Tuning a nanobody against a bacterial sterol-binding protein

The target is a bacterial sterol-binding protein, or possibly one domain of it. The site is a mostly helical surface, with a hydrophobic patch bordered by polar side chains. The binder is a 115-residue nanobody. All structures and changes in binding described here come from computation, with no laboratory measurement.

Target sequence: MTTAREKMKEIGERLAARSAEASSIGGVFRFDLQGEGGGTFLVNLRDAIGVQEGDGPAACTLRLSTGDFLDLVAGKVSGQELFFGQRLTVEGDMGLALKLQALMDLLR

Starting nanobody: QVQLVESGGGLVQAGGSLRLSCAASGFTSDYAILAWYRQAPGKEREWVAAIIVPGDETKYADSVKGRFTISRDNAKNTVYLQMNSLKPEDTAVYYCYVWGLRNYWGQGTQVTVSA

Numbering is sequential along each chain and follows no antibody scheme. The target's patch comprises Phe83, Phe84, Met94 and Leu98. The nanobody covers it with Ile33, Ile52 and Trp99, from the CDR1, CDR2 and CDR3 loops respectively, along with Trp47 and Lys59. Its Tyr37 and Tyr97 hydrogen-bond to the target backbone at Gly95 and Leu98. Each round modifies the current lead, the best design so far, beginning with this one.

Round 1 tries Trp99→Arg, and the binder's predicted hold on the target loosens greatly. The tryptophan lies against target Gly79, Gln80, Phe83, Phe84 and Leu98, whereas the arginine variant cannot be placed reliably. A flexible, charged side chain is probably a poor replacement for a broad ring on this greasy surface. Trp99 stays.

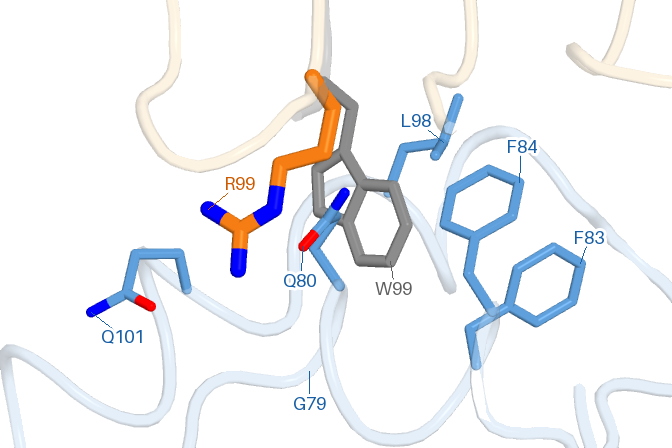
Trp99→Arg laid onto the earlier pose, with the old side chain gray, the new one orange and target residues, including Phe83, Phe84 and Leu98, blue. Only one of the repeated predictions is pictured each time, with dashes for its possible hydrogen bonds; the text counts only contacts that most of the models share.

In round 2, the variant with Tyr31→Asp and Leu101→Pro is predicted to bind far better. The contacts hardly explain it: binder position 31 keeps its backbone hydrogen bond to target Gln80 and its contact with target Phe84, and proline rests on Gln80 as leucine did. Proline may stiffen CDR3 in a useful shape, though this round cannot divide the credit. Both substitutions enter the current lead.

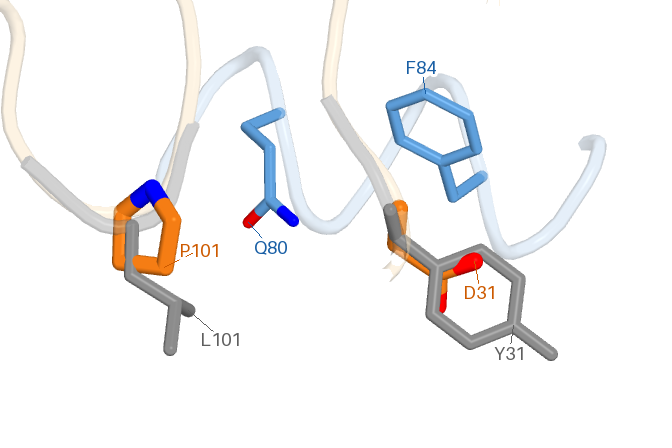
Tyr31→Asp and Leu101→Pro beside target Gln80 and Phe84.

Round 3 pairs Ile52→Ser with Pro101→Ile, which makes computed binding much weaker. In the current lead, Ile52 meets target Phe83 and Phe84, and Pro101 meets target Gln80. The variant has no dependable pose. Small, polar serine would cover the rings poorly, but losing proline could also be responsible. Neither is kept.

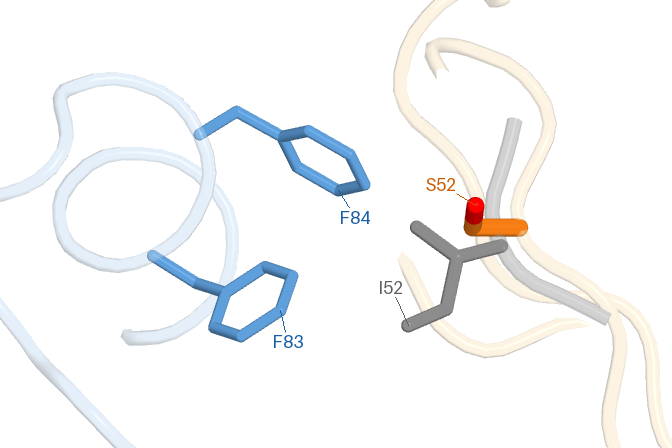
Ile52→Ser on the earlier pose, with target Phe83 and Phe84.

Round 4 brings Ile33→Tyr and Pro101→Ser, a variant that, as modelled, may well bind far less tightly than the current lead. Binder Ile33 fits against target Phe83 and Leu98, where tyrosine might be too bulky. With no convincing complex and the proline also gone, the cause stays open, and the pair is dropped.

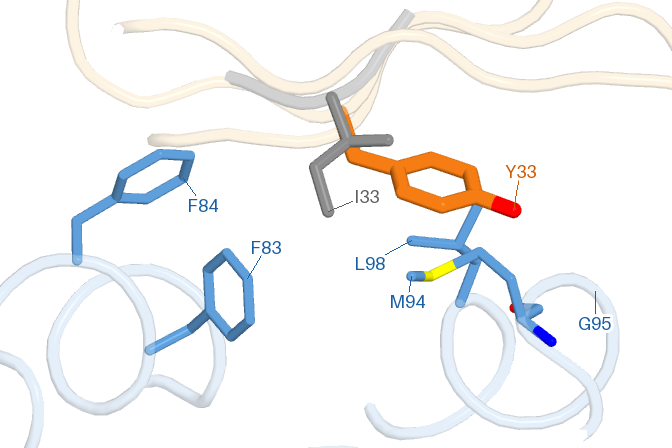
Ile33→Tyr overlaid on the earlier pose near target Phe83, Phe84 and Leu98.

With Asn103→Tyr in round 5, the predicted hold loosens. This CDR3 asparagine only grazes target Gln101, while tyrosine lies against target Gln101 and Ala102 and hydrogen-bonds to Asp105. Binder Tyr97 also gains packing against target Leu98. These added contacts look favorable and do not explain the loss. The current lead is unchanged.

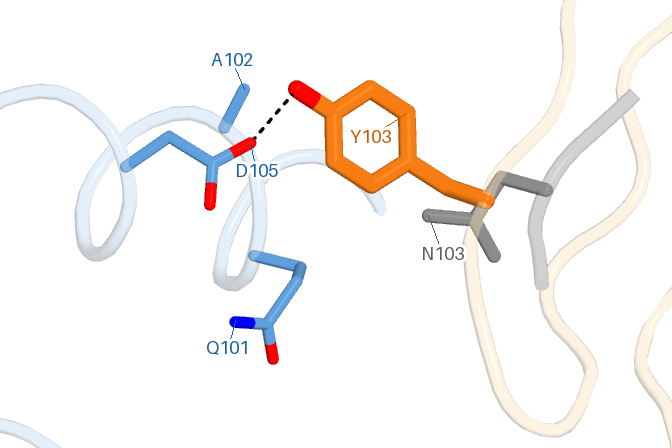
Asn103→Tyr with target Gln101, Ala102 and Asp105.

The round 6 variant, Tyr97→Gly with Pro101→Thr, is expected to bind far worse. No trustworthy pose emerges. Glycine cannot supply the tyrosine's hydrogen bond to the backbone of target Leu98, and threonine lacks proline's rigidity beside target Gln80. Either loss could matter, and both substitutions are discarded.

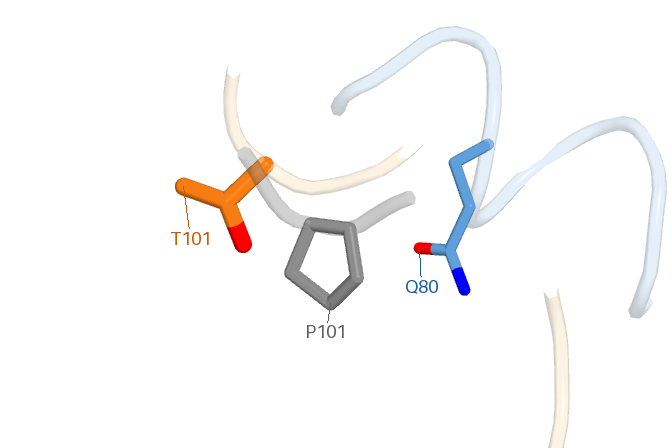
Pro101→Thr on the earlier pose, next to target Gln80.

Round 7 tests Pro101→Ser by itself, and it makes predicted binding much weaker. Proline's ring sits against target Gln80, which serine scarcely reaches. This isolates the position and suggests that proline contributes packing, backbone restraint or both. It also shows that round 4's result need not be blamed on its tyrosine. Pro101 stays.

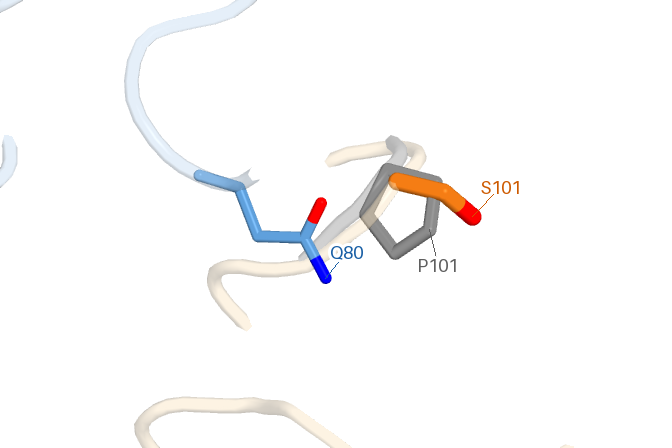
Pro101→Ser beside target Gln80.

Round 8 combines Val53→Arg and Pro54→Ile in CDR2, and by prediction the variant may well bind far less tightly than the current lead. Binder Val53 only brushes target Phe84, while Pro54 rests against it. The variant's placement is uncertain, so an added charge and an altered loop shape are both possible causes. Neither substitution is retained.

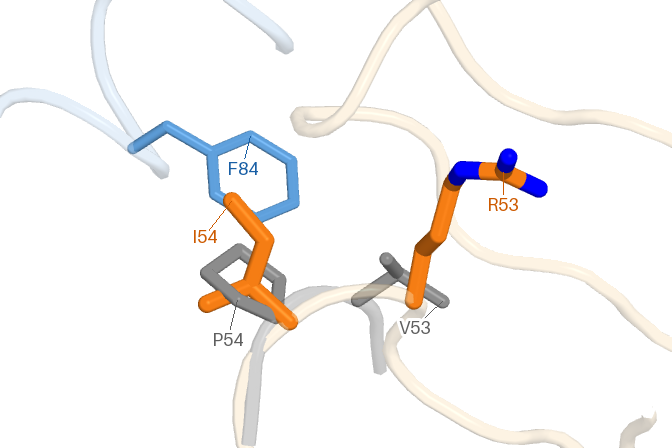
Val53→Arg and Pro54→Ile laid onto the earlier pose by target Phe84.

With Pro101→Ser and Arg102→Lys in round 9, the computed grip loosens. Serine again gives up most of the contact with target Gln80, and neither residue at binder position 102 touches the target consistently. The loss is milder than with serine alone, for no reason the contacts reveal. The current lead stands.

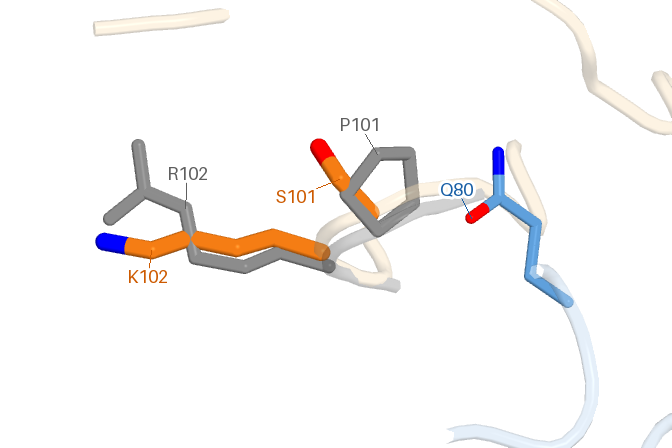
Pro101→Ser and Arg102→Lys with target Gln80.

In round 10, the variant carrying Ser29→Phe and Ala32→Val is predicted to bind better. Binder position 29 has no lasting target contact before or after, and position 32 only skims target Phe84 in either form. The larger hydrophobic side chains may help settle CDR1, but that is an inference, and neither is tested alone. Both join the current lead.

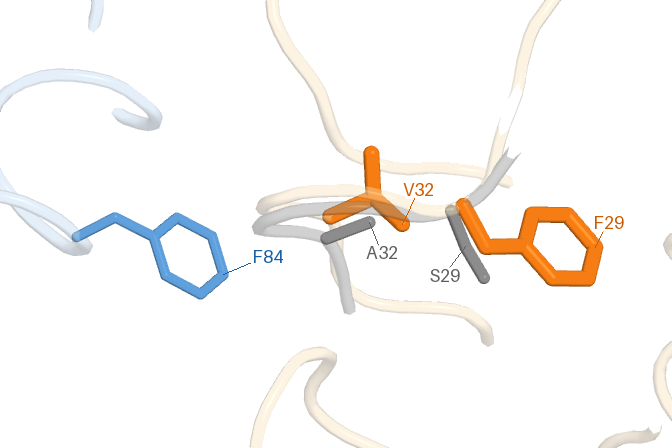
Ser29→Phe and Ala32→Val, shown with target Phe84.

Round 11 introduces Ile33→Tyr and Tyr97→Val, making modelled binding much weaker. The current lead's Ile33 touches target Phe83, Phe84 and Leu98, and its Tyr97 bonds to the Leu98 backbone. The variant finds no reliable fit. Tyrosine may crowd the patch, and valine has no hydroxyl for that bond. The pair is set aside.

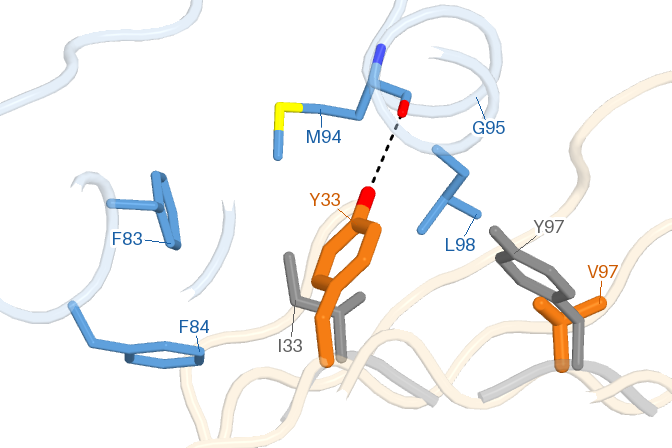
Ile33→Tyr and Tyr97→Val on the earlier pose, with target Phe83, Phe84, Met94, Gly95 and Leu98.

Round 12 tries Ile33→Val with Pro54→Ile, and the prediction is that this variant may well bind far less tightly than the current lead. Valine, a carbon shorter, still reaches target Phe84 and Leu98 but loses Phe83. Isoleucine at binder position 54 keeps proline's contact with Phe84. Poorer coverage of Phe83 or a looser CDR2 could account for the drop, and neither change is kept.

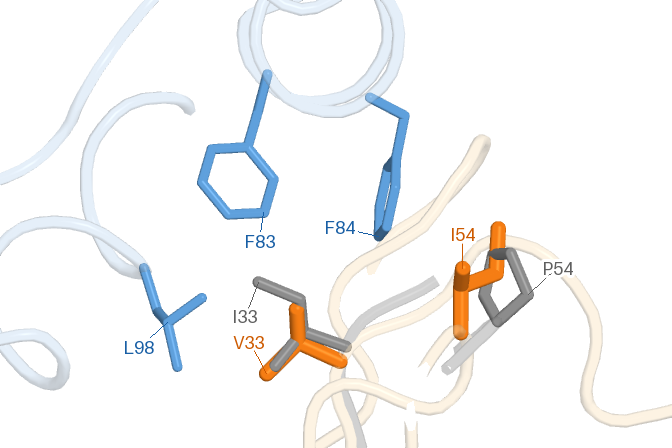
Ile33→Val and Pro54→Ile near target Phe83, Phe84 and Leu98.

With Asp31→Phe and Trp99→His in round 13, the predicted hold loosens sharply. Binder position 31 keeps its contacts, but histidine retains only target Leu98, giving up Gly79, Gln80 and Phe83. Elsewhere, binder Ile33 loses target Phe84, and binder Tyr37 loses its hydrogen bond and packing with target Gly95. The pattern points toward the smaller ring at position 99 without isolating it. The current lead remains.

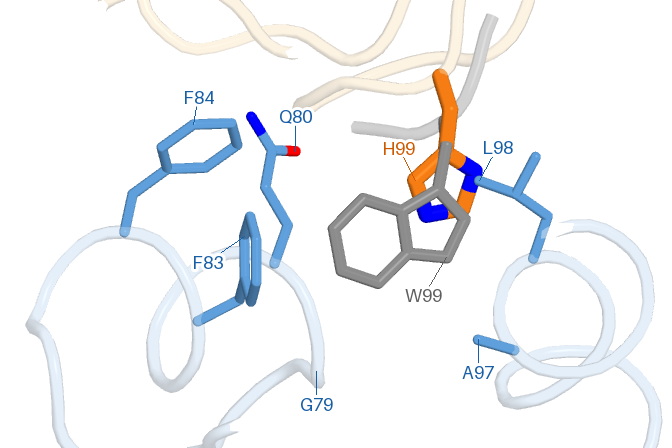
Trp99→His among target Gly79, Gln80, Phe83, Phe84 and Leu98.

The round 14 variant, Ile33→Met with Trp99→Leu, is computed to bind far worse. Both original side chains press on target Phe83 and Leu98, and without them no clear binding arrangement appears. Since both replacements are hydrophobic, the patch seems to need a particular shape as well as greasiness. Both are dropped.

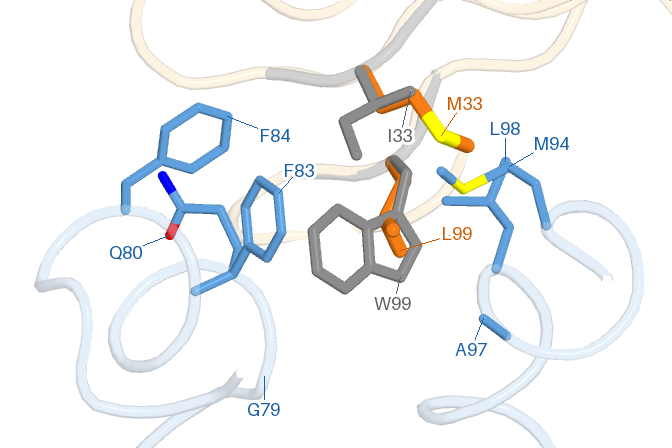
Ile33→Met and Trp99→Leu overlaid on the earlier pose around target Phe83, Phe84 and Leu98.

Round 15 returns to Asn103→Tyr, which now makes predicted binding stronger. As before, a glancing contact with target Gln101 becomes packing against Gln101 and Ala102 plus a hydrogen bond to Asp105, a natural partner for a hydroxyl. These contacts cannot explain the reversal from round 5. The only sequence differences are binder Phe29 and Val32, so the benefit may depend on that background, or partly reflect variability in the prediction. Tyr103 enters the current lead.

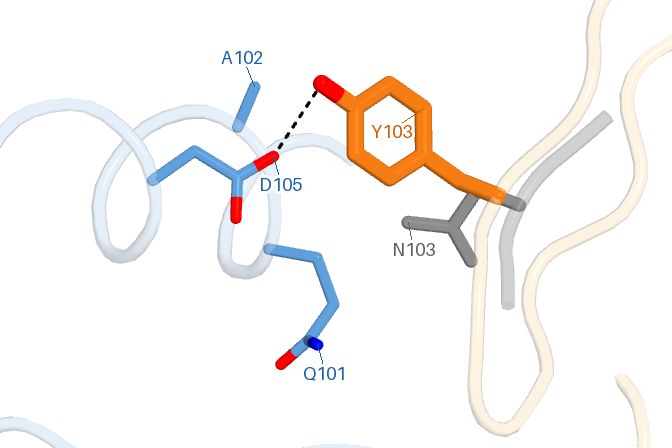
Asn103→Tyr alongside target Gln101, Ala102 and Asp105.

Round 16 tests Tyr97→Glu, which taken alone may well leave the modelled binding far weaker than the current lead's. Tyrosine both leans on target Leu98 and hydrogen-bonds to its backbone, while the variant cannot be positioned with confidence. Glutamate lacks the ring and the hydroxyl, and burying its charge is probably costly even with target Lys99 nearby. Tyr97 stays.

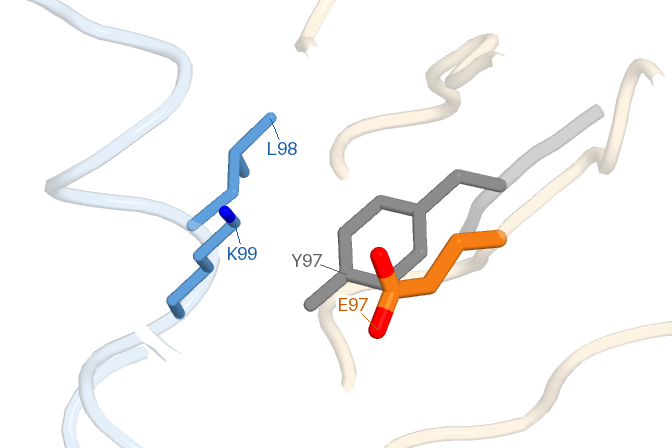
Tyr97→Glu on the earlier pose, beside target Leu98 and Lys99.

With Pro54→Ile and Gly100→His in round 17, the expected hold loosens greatly. Binder Pro54 lies on target Phe84, binder Gly100 just reaches target Gln80, and the variant yields no credible pose. Proline and glycine both have unusual backbone preferences, so either replacement might distort its loop. Neither is carried forward.

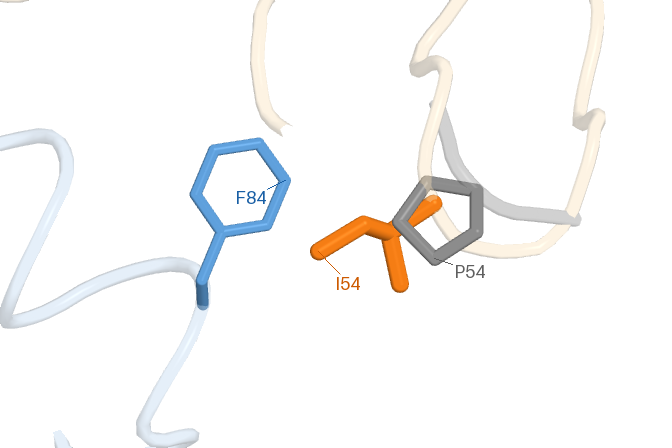
Pro54→Ile beside target Phe84.

In round 18, the Asp31→Trp variant is predicted to bind about as well as the current lead. The backbone hydrogen bond to target Gln80 and the contact with target Phe84 persist, although binder Pro54 loses its own contact with that ring. Tyrosine, aspartate, phenylalanine and tryptophan all make the same contacts here, suggesting that the side chain matters little and that round 2 owed more to proline. Asp31 stays.

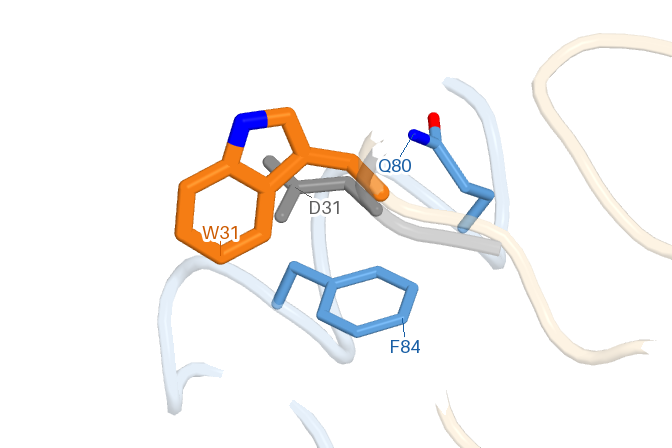
Asp31→Trp with target Gln80 and Phe84.

The best design overall is the one from round 15, predicted to bind far better than the start and with a confidently modelled interface. It carries Ser29→Phe, Tyr31→Asp, Ala32→Val, Leu101→Pro and Asn103→Tyr.

Final nanobody: QVQLVESGGGLVQAGGSLRLSCAASGFTFDDVILAWYRQAPGKEREWVAAIIVPGDETKYADSVKGRFTISRDNAKNTVYLQMNSLKPEDTAVYYCYVWGPRYYWGQGTQVTVSA

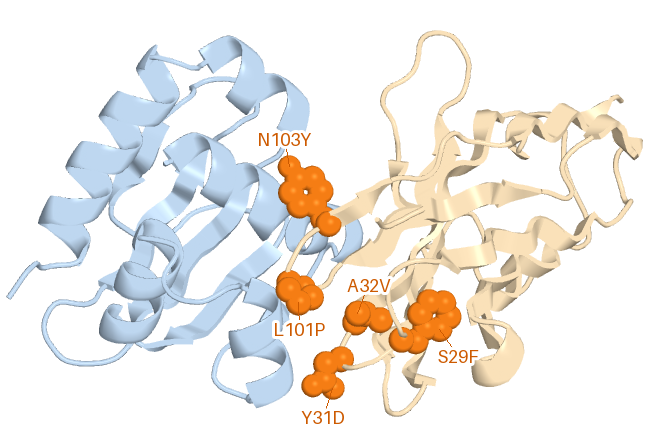
The whole final complex, with the target pale blue, the binder pale orange and the side chains that differ from the start as orange spheres.

The predictions favor a closely fitted hydrophobic cover over target Phe83, Phe84 and Leu98, built from the binder's broad Trp99 ring and branched Ile33 and Ile52. Around it, they favor tyrosines at binder positions 37 and 97 bonding to the target backbone, and prolines at 54 and 101 against target Phe84 and Gln80. Single substitutions support Trp99, Tyr97 and Pro101 directly. The case for Ile33, Ile52 and Pro54 rests on paired changes, while binder Tyr37, Trp47 and Lys59, which cover target Met94 and Gly95, are never varied.

At the edges, binder position 31 appears tolerant, Phe29 and Val32 are favored as a pair, and Tyr103, reaching target Asp105, is favored only with that pair present. The predictions argue against arginine at binder position 99, glutamate at 97, combinations that shrink or reshape the central hydrophobic side chains, and changes that give up either interface proline.